Changing the side chains of an antibody Fv against a DUF4325 protein

An exposed leucine marked the site on the target, a DUF4325 domain-containing protein from Companilactobacillus. Four side chains of the starting antibody Fv gathered around it. All structures and outcomes here were predicted by computation, so they are plausible but unverified by measurement.

Target sequence: MKKIVIQKVINNSLAVNTEQGKMVFTVINEALNHGEKITIDFTGLSTITTAFLNLSIGRLYQMNTQEELKERINVDLSTLSLYQQEKLQRVIDNVKVKIDDEKLNEG

Starting design: VH: EVQLVESGGGLVQPGGSLRLSCAASGFTFSRYHMHWVRQAPGKGLEWVSAILKLFDEPYYADSVKGRFTISRDNSKNTLYLQMNSLRAEDTAVYYCARLPEPSPDLEFKTSVWGQGTLVTVSS VL: DIQMTQSPSSLSASVGDRVTITCQASQDIIIYLNWYQQKPGKAPKLLIYDATSLQTGVPSRFSGSGSGTDFTFTISSLQPEDIATYYCQQNHVAPLTFGQGTKVEIK

In silico complex, binder last:
């Protein structure tokens, strides 16, 4: 089980923008491509925005089935405040809504 | 009406096991974190465990970790607490609770408590 | 874990007196502090959430203030029905923690 510490990946306690989100997504996706099981660790972050989460965690749910992600990714909720967990919940929920809307607009 | 009703308390010997149940009604059970809070006779409130709405992630106080297991069945609107290796210091009234959350949404700024169920651990 | 220390553990006051209870967190909890009232033989009742926000139906003589680590709960004019034990509780991070309680009596 590989631990990915977001604060160390972005070298910042503020996880607030899309560039940081892309950095974290790239590290996670590379580990998954090597067949690794990973834990995502939020220790050391003072601020986490939905802009960051959309491009880091939300993007994983856009590209993979939720069942596949559960088998390979452990999100360590103990490293998030309860308010930060609420943000993560909304990011994950909103991915499903966006996918459904895109499918309808293609028809 | 929003309501929580605990059951399963009783007298048990040290080292024994007991399973508490909490029936929920009047709200969408899976939308909320759910908690167990206990109160020893003449003592203050002690948070025991929660099951979070996100991934159904369980959390425990250090005093019960490894001995107690929280779970829920969303199809039955029921919260559970499996208590193993019980000790005299676990003697308390156990409350099932829906507690305030740090969400900006006012729907999460309430509390709902059951009546409590007494657990007595004694030889 | 975040320790919550209430002071005093008990107090006795006359009807109409101003009553003040303090709660100190061992770590910064921002505003994520709640105040409960518990009468003998009853479950606790939420009075104040997010440090300062009065719950619906709670009399305006109750108030809360503070942020960070130092919080205050005030009854502006003590009434006979306010005999109870009062608890602070943080919900910033799990595990949630309660203060030890403050027993309020009428003299």

Residues labelled heavy or light belong to the binder, numbered sequentially along each chain, and all others belong to the target. The leucine, L77, met heavy L54, F55, E57 and Y59 of CDR-H2, while CDR-H3 and CDR-L3 lay along S81 to E86. Each mutant was made from and compared with the reference, the best design so far.

The first mutant combined heavy E57→M and light N91→W. The glutamate had rested on L77, and the asparagine, in CDR-L3, had grazed L82. In summary, the pair was a large predicted setback. The binder could not be placed reliably, so no contacts showed which change was responsible.

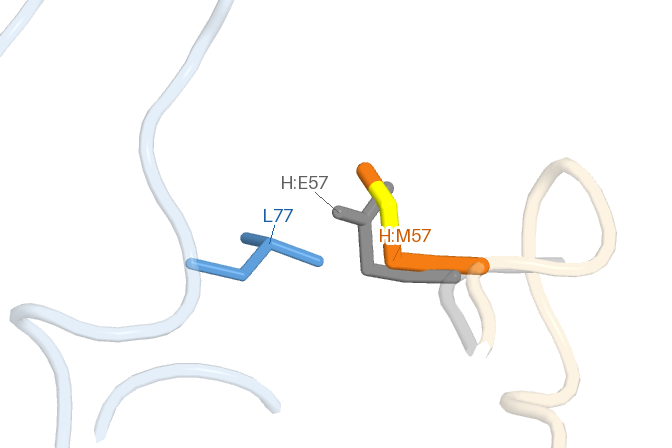
Heavy E57→M beside L77, with the old side chain gray, the new one orange and the target blue. Throughout, dashed lines are the polar contacts of just the one model drawn; the description keeps to bonds found in a majority of the models.

The second mutant carried heavy E57→R, Y59→H, S103→T and P104→H. The glutamate had touched L77, and the tyrosine had hydrogen-bonded to the backbone of L77 and S78. In CDR-H3, the serine had met E86 and the proline had brushed Y83. The computed verdict on binding was much worse. No dependable pose emerged, though the shorter histidine or the charge reversal may have contributed.

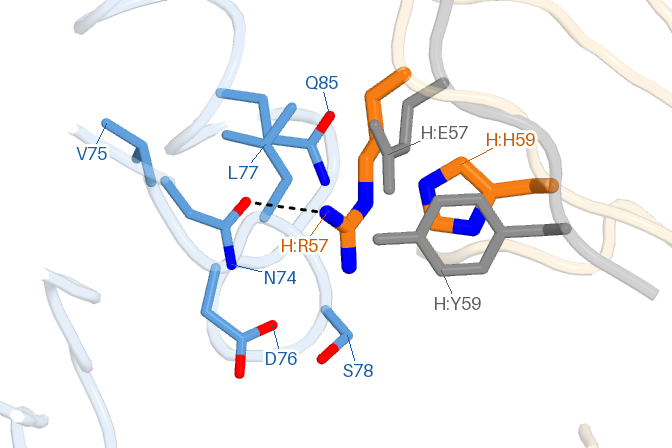
Heavy E57→R and Y59→H near D76, L77 and S78.

Light Y32→W changed a CDR-L1 residue that had only just reached Y83. With it, the binder was predicted to grip the target better, and this mutant became the reference. The tryptophan lay against Y83, probably because its larger ring system spanned a gap that tyrosine had left.

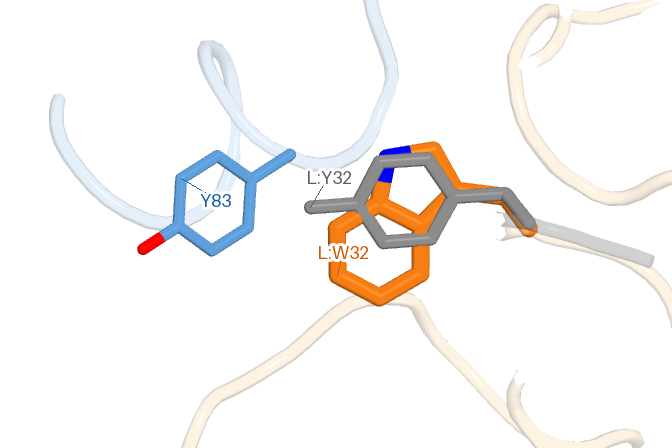
Light Y32→W beside Y83.

Heavy L52→Y and L54→M came next. The first leucine had skimmed L77 and Q85, and the second had nestled among L77, Q85, L88 and Q89. So changed, the binder was expected to bind less readily. The tyrosine reached L82 and Q85, and heavy K53 gained Q89, but the methionine lacked the Q85 contact and heavy F55 lost I92. The added bulk may have shifted the loop.

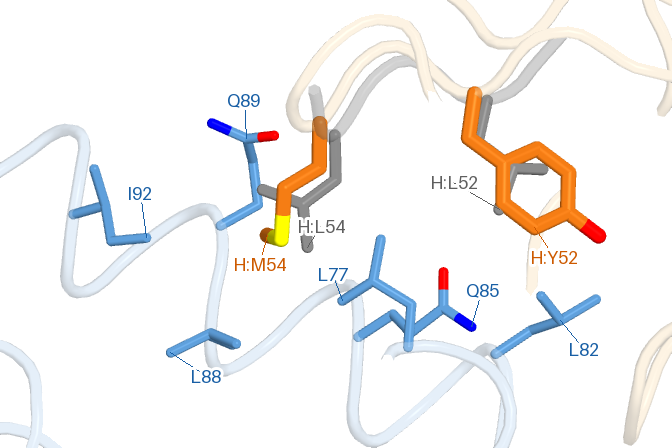
Heavy L52→Y and L54→M among L77, L82, Q85, L88 and Q89.

Another mutant joined heavy L54→F and Y59→P with light V93→I and A94→Y. The leucine had filled the pocket between L77 and Q89, the tyrosine had bonded to S78, the valine had met S81, and the alanine had grazed L82. Carrying these, the binder formed a far weaker modelled interaction than the reference. Its position was uncertain. An oversized ring or a backbone strained by proline could have been responsible.

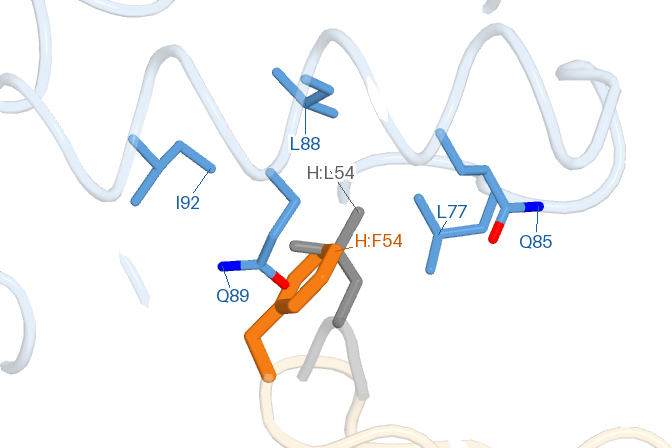
Heavy L54→F with L77, Q85, L88 and Q89.

Heavy F55→Y and P104→Q were tried with light V93→L and L96→W. The phenylalanine had covered V75, L77 and I92, the proline had leaned on R90, the valine had touched S81, and the leucine had brushed L82. As a result of these changes, predicted affinity fell sharply. No trustworthy pose was found, and the cause remained unresolved.

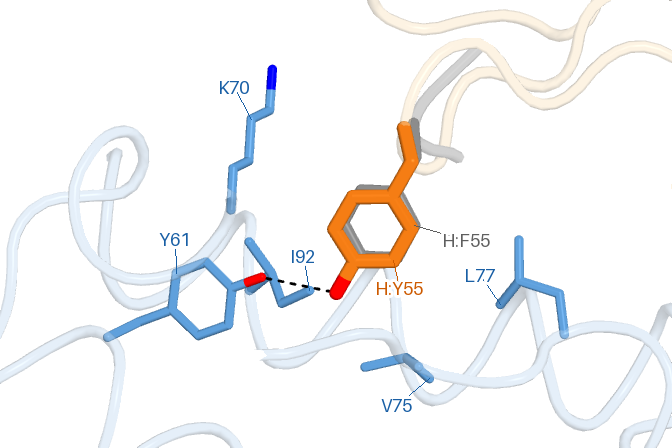
Heavy F55→Y near Y61, V75, L77 and I92.

Heavy L52→I and Y59→L accompanied light V93→A and L96→G. The heavy residues had respectively skimmed L77 and Q85 and bonded to S78, while the light ones had met S81 and grazed L82. In sum, the prediction was a large setback. The complex had no well-defined arrangement, perhaps because shrinking three side chains removed support from the loops.

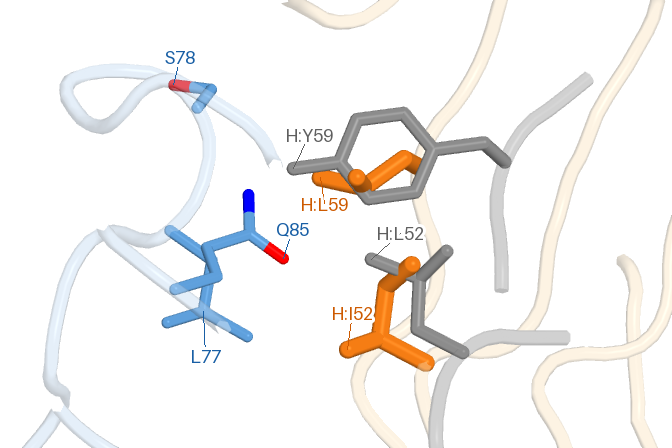
Heavy Y59→L and L52→I near L77, S78 and Q85.

The next mutant carried heavy P104→D and F108→Y with light N91→D and P95→K. Heavy P104 had rested on R90 and light N91 had grazed L82, while the others had no lasting target contact. The computed verdict was improved binding, and all four changes entered the reference. Heavy D104 lay against Y83 and hydrogen-bonded to it, and heavy Y108 just reached E86. Light D91 still grazed L82, light K95 made no steady contact, and light V93 lost its hold on S81. Heavy D105 also no longer sat near the like charge of E86. The new bond and reduced repulsion were plausible reasons, although no change was isolated.

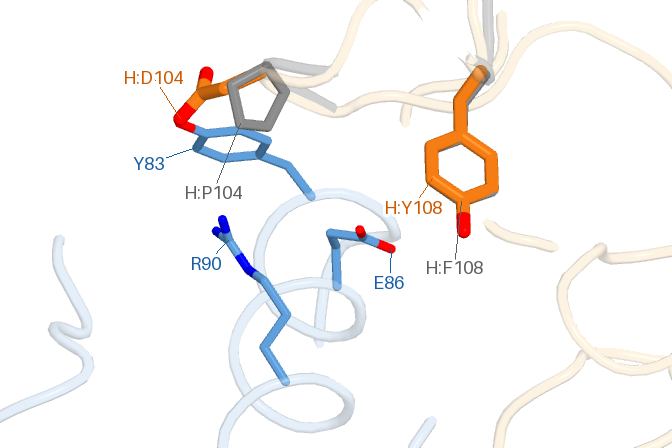
Heavy P104→D and F108→Y with Y83, E86 and R90.

Heavy F55→I replaced the ring that had covered V75, L77 and I92. With this single change, the modelled grip was far worse. Isoleucine kept only L77. A hydrophobic side chain was apparently not enough, and the patch seemed to need the reach and broad face of phenylalanine.

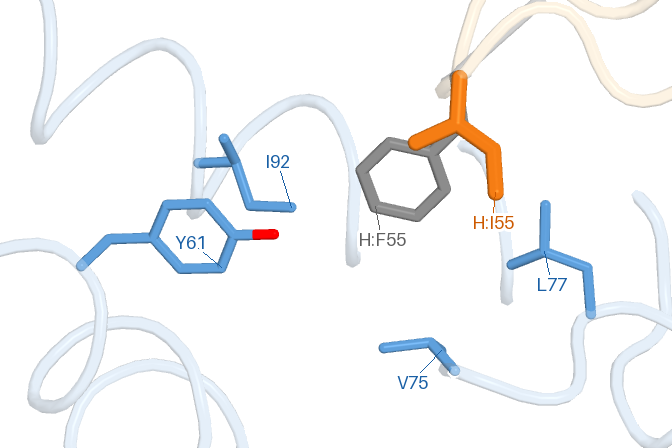
Heavy F55→I with Y61, V75, L77 and I92.

Heavy Y59→T was paired with light I30→S in CDR-L1. The tyrosine had bonded to the S78 backbone, whereas the isoleucine had no regular partner on the target. The binder was now predicted to bind more readily, and both changes passed into the reference. Neither new residue held a steady target contact, so the contacts did not explain the gain. The S78 bond was evidently dispensable here.

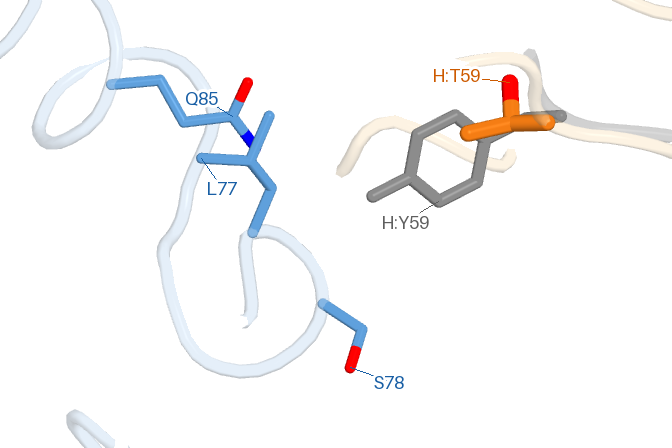
Heavy Y59→T near L77, S78 and Q85.

Heavy L54→I and F55→Y were combined with light D91→K and A94→L. In this reference the leucine filled its pocket and made a backbone hydrogen bond to Q89, the phenylalanine covered Y61, V75, L77 and I92, and both light residues brushed L82. The mutant's computed interaction was weaker than that of the reference. Isoleucine touched only L77 and Q89, and tyrosine hydrogen-bonded to Y61 but left V75 and I92. Light L94 settled on L82 and light V93 regained S81, which probably failed to repay the lost heavy-chain packing.

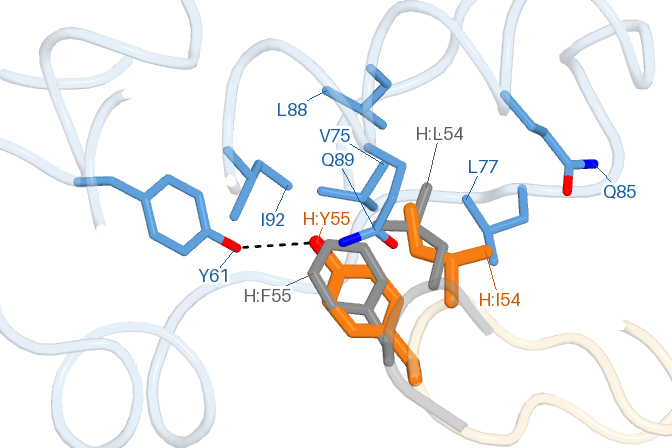
Heavy L54→I and F55→Y with Y61, V75, L77, Q89 and I92.

Heavy L52→G removed a side chain that had only skimmed L77, L82 and Q85. As a result, predicted affinity decreased greatly. Glycine made no steady contact, and heavy L54 lost Q85. Despite its faint contacts, the leucine may have braced CDR-H2, which flexible glycine would do poorly.

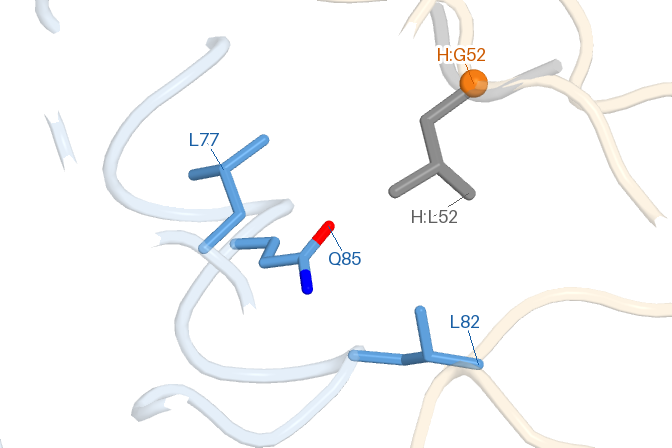
Heavy L52→G near L77, L82 and Q85.

Heavy L54→M was then made alone, in the pocket lined by L77, Q85, L88 and Q89. The prediction amounted to a neutral change, and the reference was retained. Methionine kept all four packing partners, though not the backbone bond, presumably because its flexible chain filled a similar space. This suggested that heavy L52→Y had caused the earlier pair's setback, although the reference had since changed.

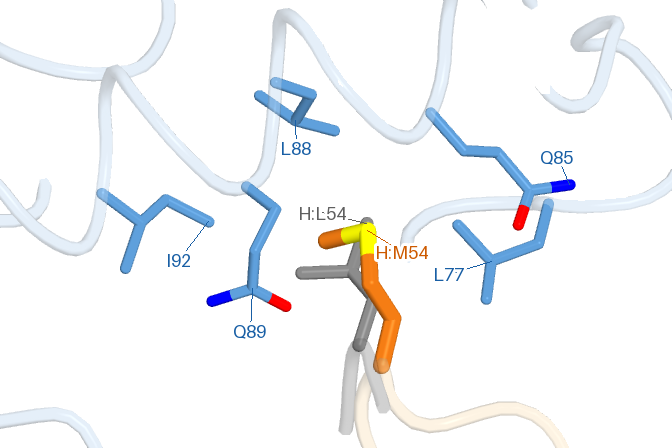
Heavy L54→M among L77, Q85, L88 and Q89.

Heavy L54→G and F55→G removed the side chains from that pocket and the adjoining patch around V75 and I92. The modelled verdict was much worse binding. No reliable pose remained, as might follow from losing so much nonpolar surface while loosening the backbone.

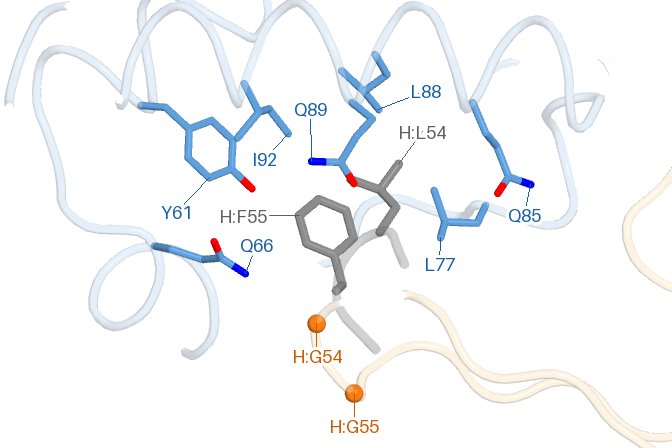
Heavy L54→G and F55→G with Y61, L77, L88, Q89 and I92.

Heavy L54→I and D104→W changed the pocket leucine and the aspartate bonded to Y83. With both, the binder was expected to grip about as well, and the reference stood. Isoleucine kept L77, L88 and Q89 but lost Q85 and the backbone bond. Tryptophan gave up the hydrogen bond to Y83 and spread across Y83, E86, K87 and R90. Its wider contact may have offset the losses, or both changes may have been nearly neutral.

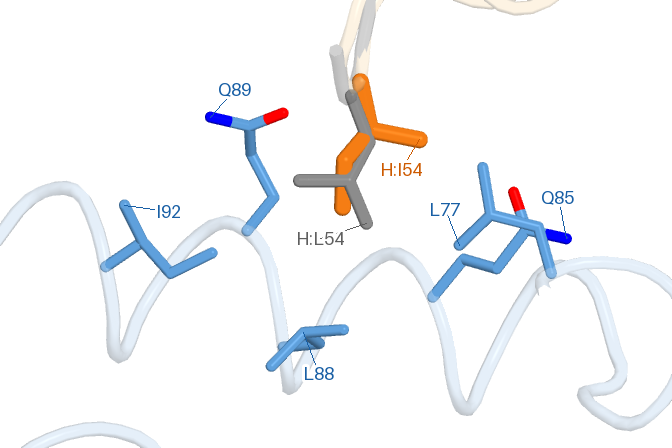
Heavy L54→I among L77, Q85, L88 and Q89.

Heavy L54→P, again in the pocket, was paired with light V93→L, where valine had brushed L82. The resulting binder was predicted to bind far less readily. The new leucine reached S81, but proline touched only Q89, and heavy F55 lost L77. Proline probably underfilled the pocket and distorted the loop.

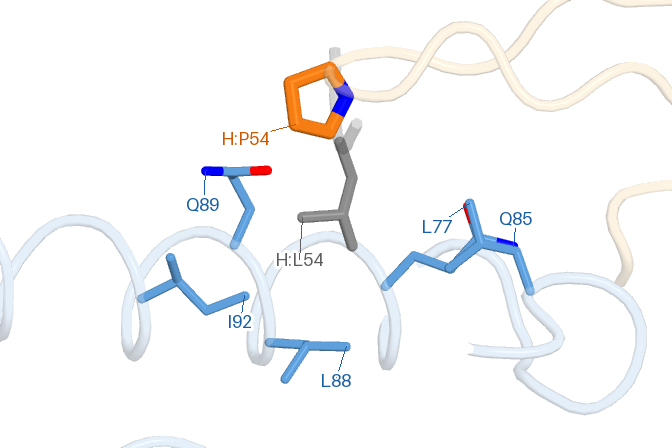
Heavy L54→P with L77, Q85, L88 and Q89.

Heavy L54→V and P102→L altered the pocket leucine and a CDR-H3 proline that had rested on L82 and Y83. Carrying them, the binder formed a far weaker predicted interaction than the reference. It could not be positioned with confidence. Valine may have been too short, or CDR-H3 may have needed the rigidity of proline.

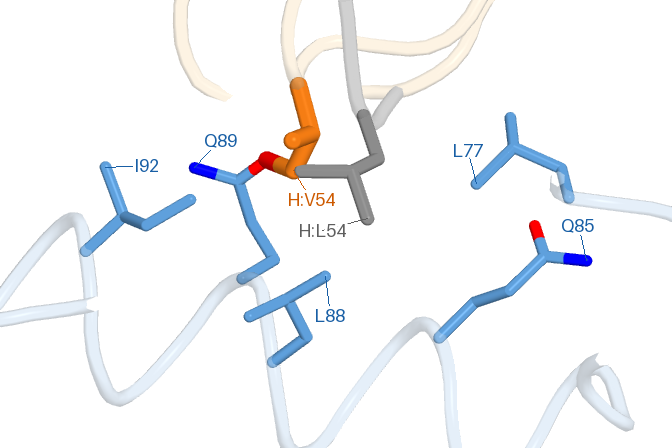
Heavy L54→V with L77, Q85, L88 and Q89.

The best design overall carried heavy Y59→T, P104→D and F108→Y with light I30→S, Y32→W, N91→D and P95→K. It was predicted to bind far better than the starting design, through a confidently modelled interface.

Final design: VH: EVQLVESGGGLVQPGGSLRLSCAASGFTFSRYHMHWVRQAPGKGLEWVSAILKLFDEPTYADSVKGRFTISRDNSKNTLYLQMNSLRAEDTAVYYCARLPEPSDDLEYKTSVWGQGTLVTVSS VL: DIQMTQSPSSLSASVGDRVTITCQASQDISIWLNWYQQKPGKAPKLLIYDATSLQTGVPSRFSGSGSGTDFTFTISSLQPEDIATYYCQQDHVAKLTFGQGTKVEIK

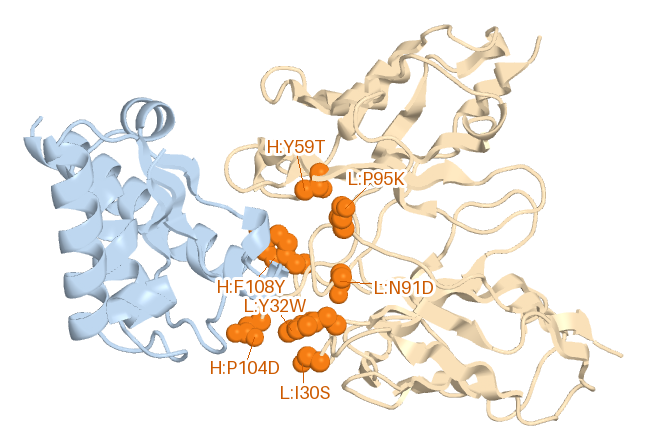
The final complex, with the target pale blue, the binder pale orange and side chains that differ from the start as orange spheres.

The predictions favored a hydrophobic CDR-H2 tip around L77. That meant leucine or methionine at heavy 54 for the pocket toward Q85, L88 and Q89, phenylalanine at heavy 55 for Y61, V75 and I92, and leucine at heavy 52 as a likely brace. Around Y83 they favored tryptophan at light 32 and accepted either a hydrogen-bonding aspartate or a broad tryptophan at heavy 104, each tried alongside other changes. The best design also kept heavy E57 on L77, heavy P102 on L82 and Y83, heavy S103 bonded to E86, and the light H92 backbone bonded to L82, although none was tested alone. The predictions argued against glycine at heavy 52, isoleucine at heavy 55 and, less directly, very small side chains or proline at heavy 54.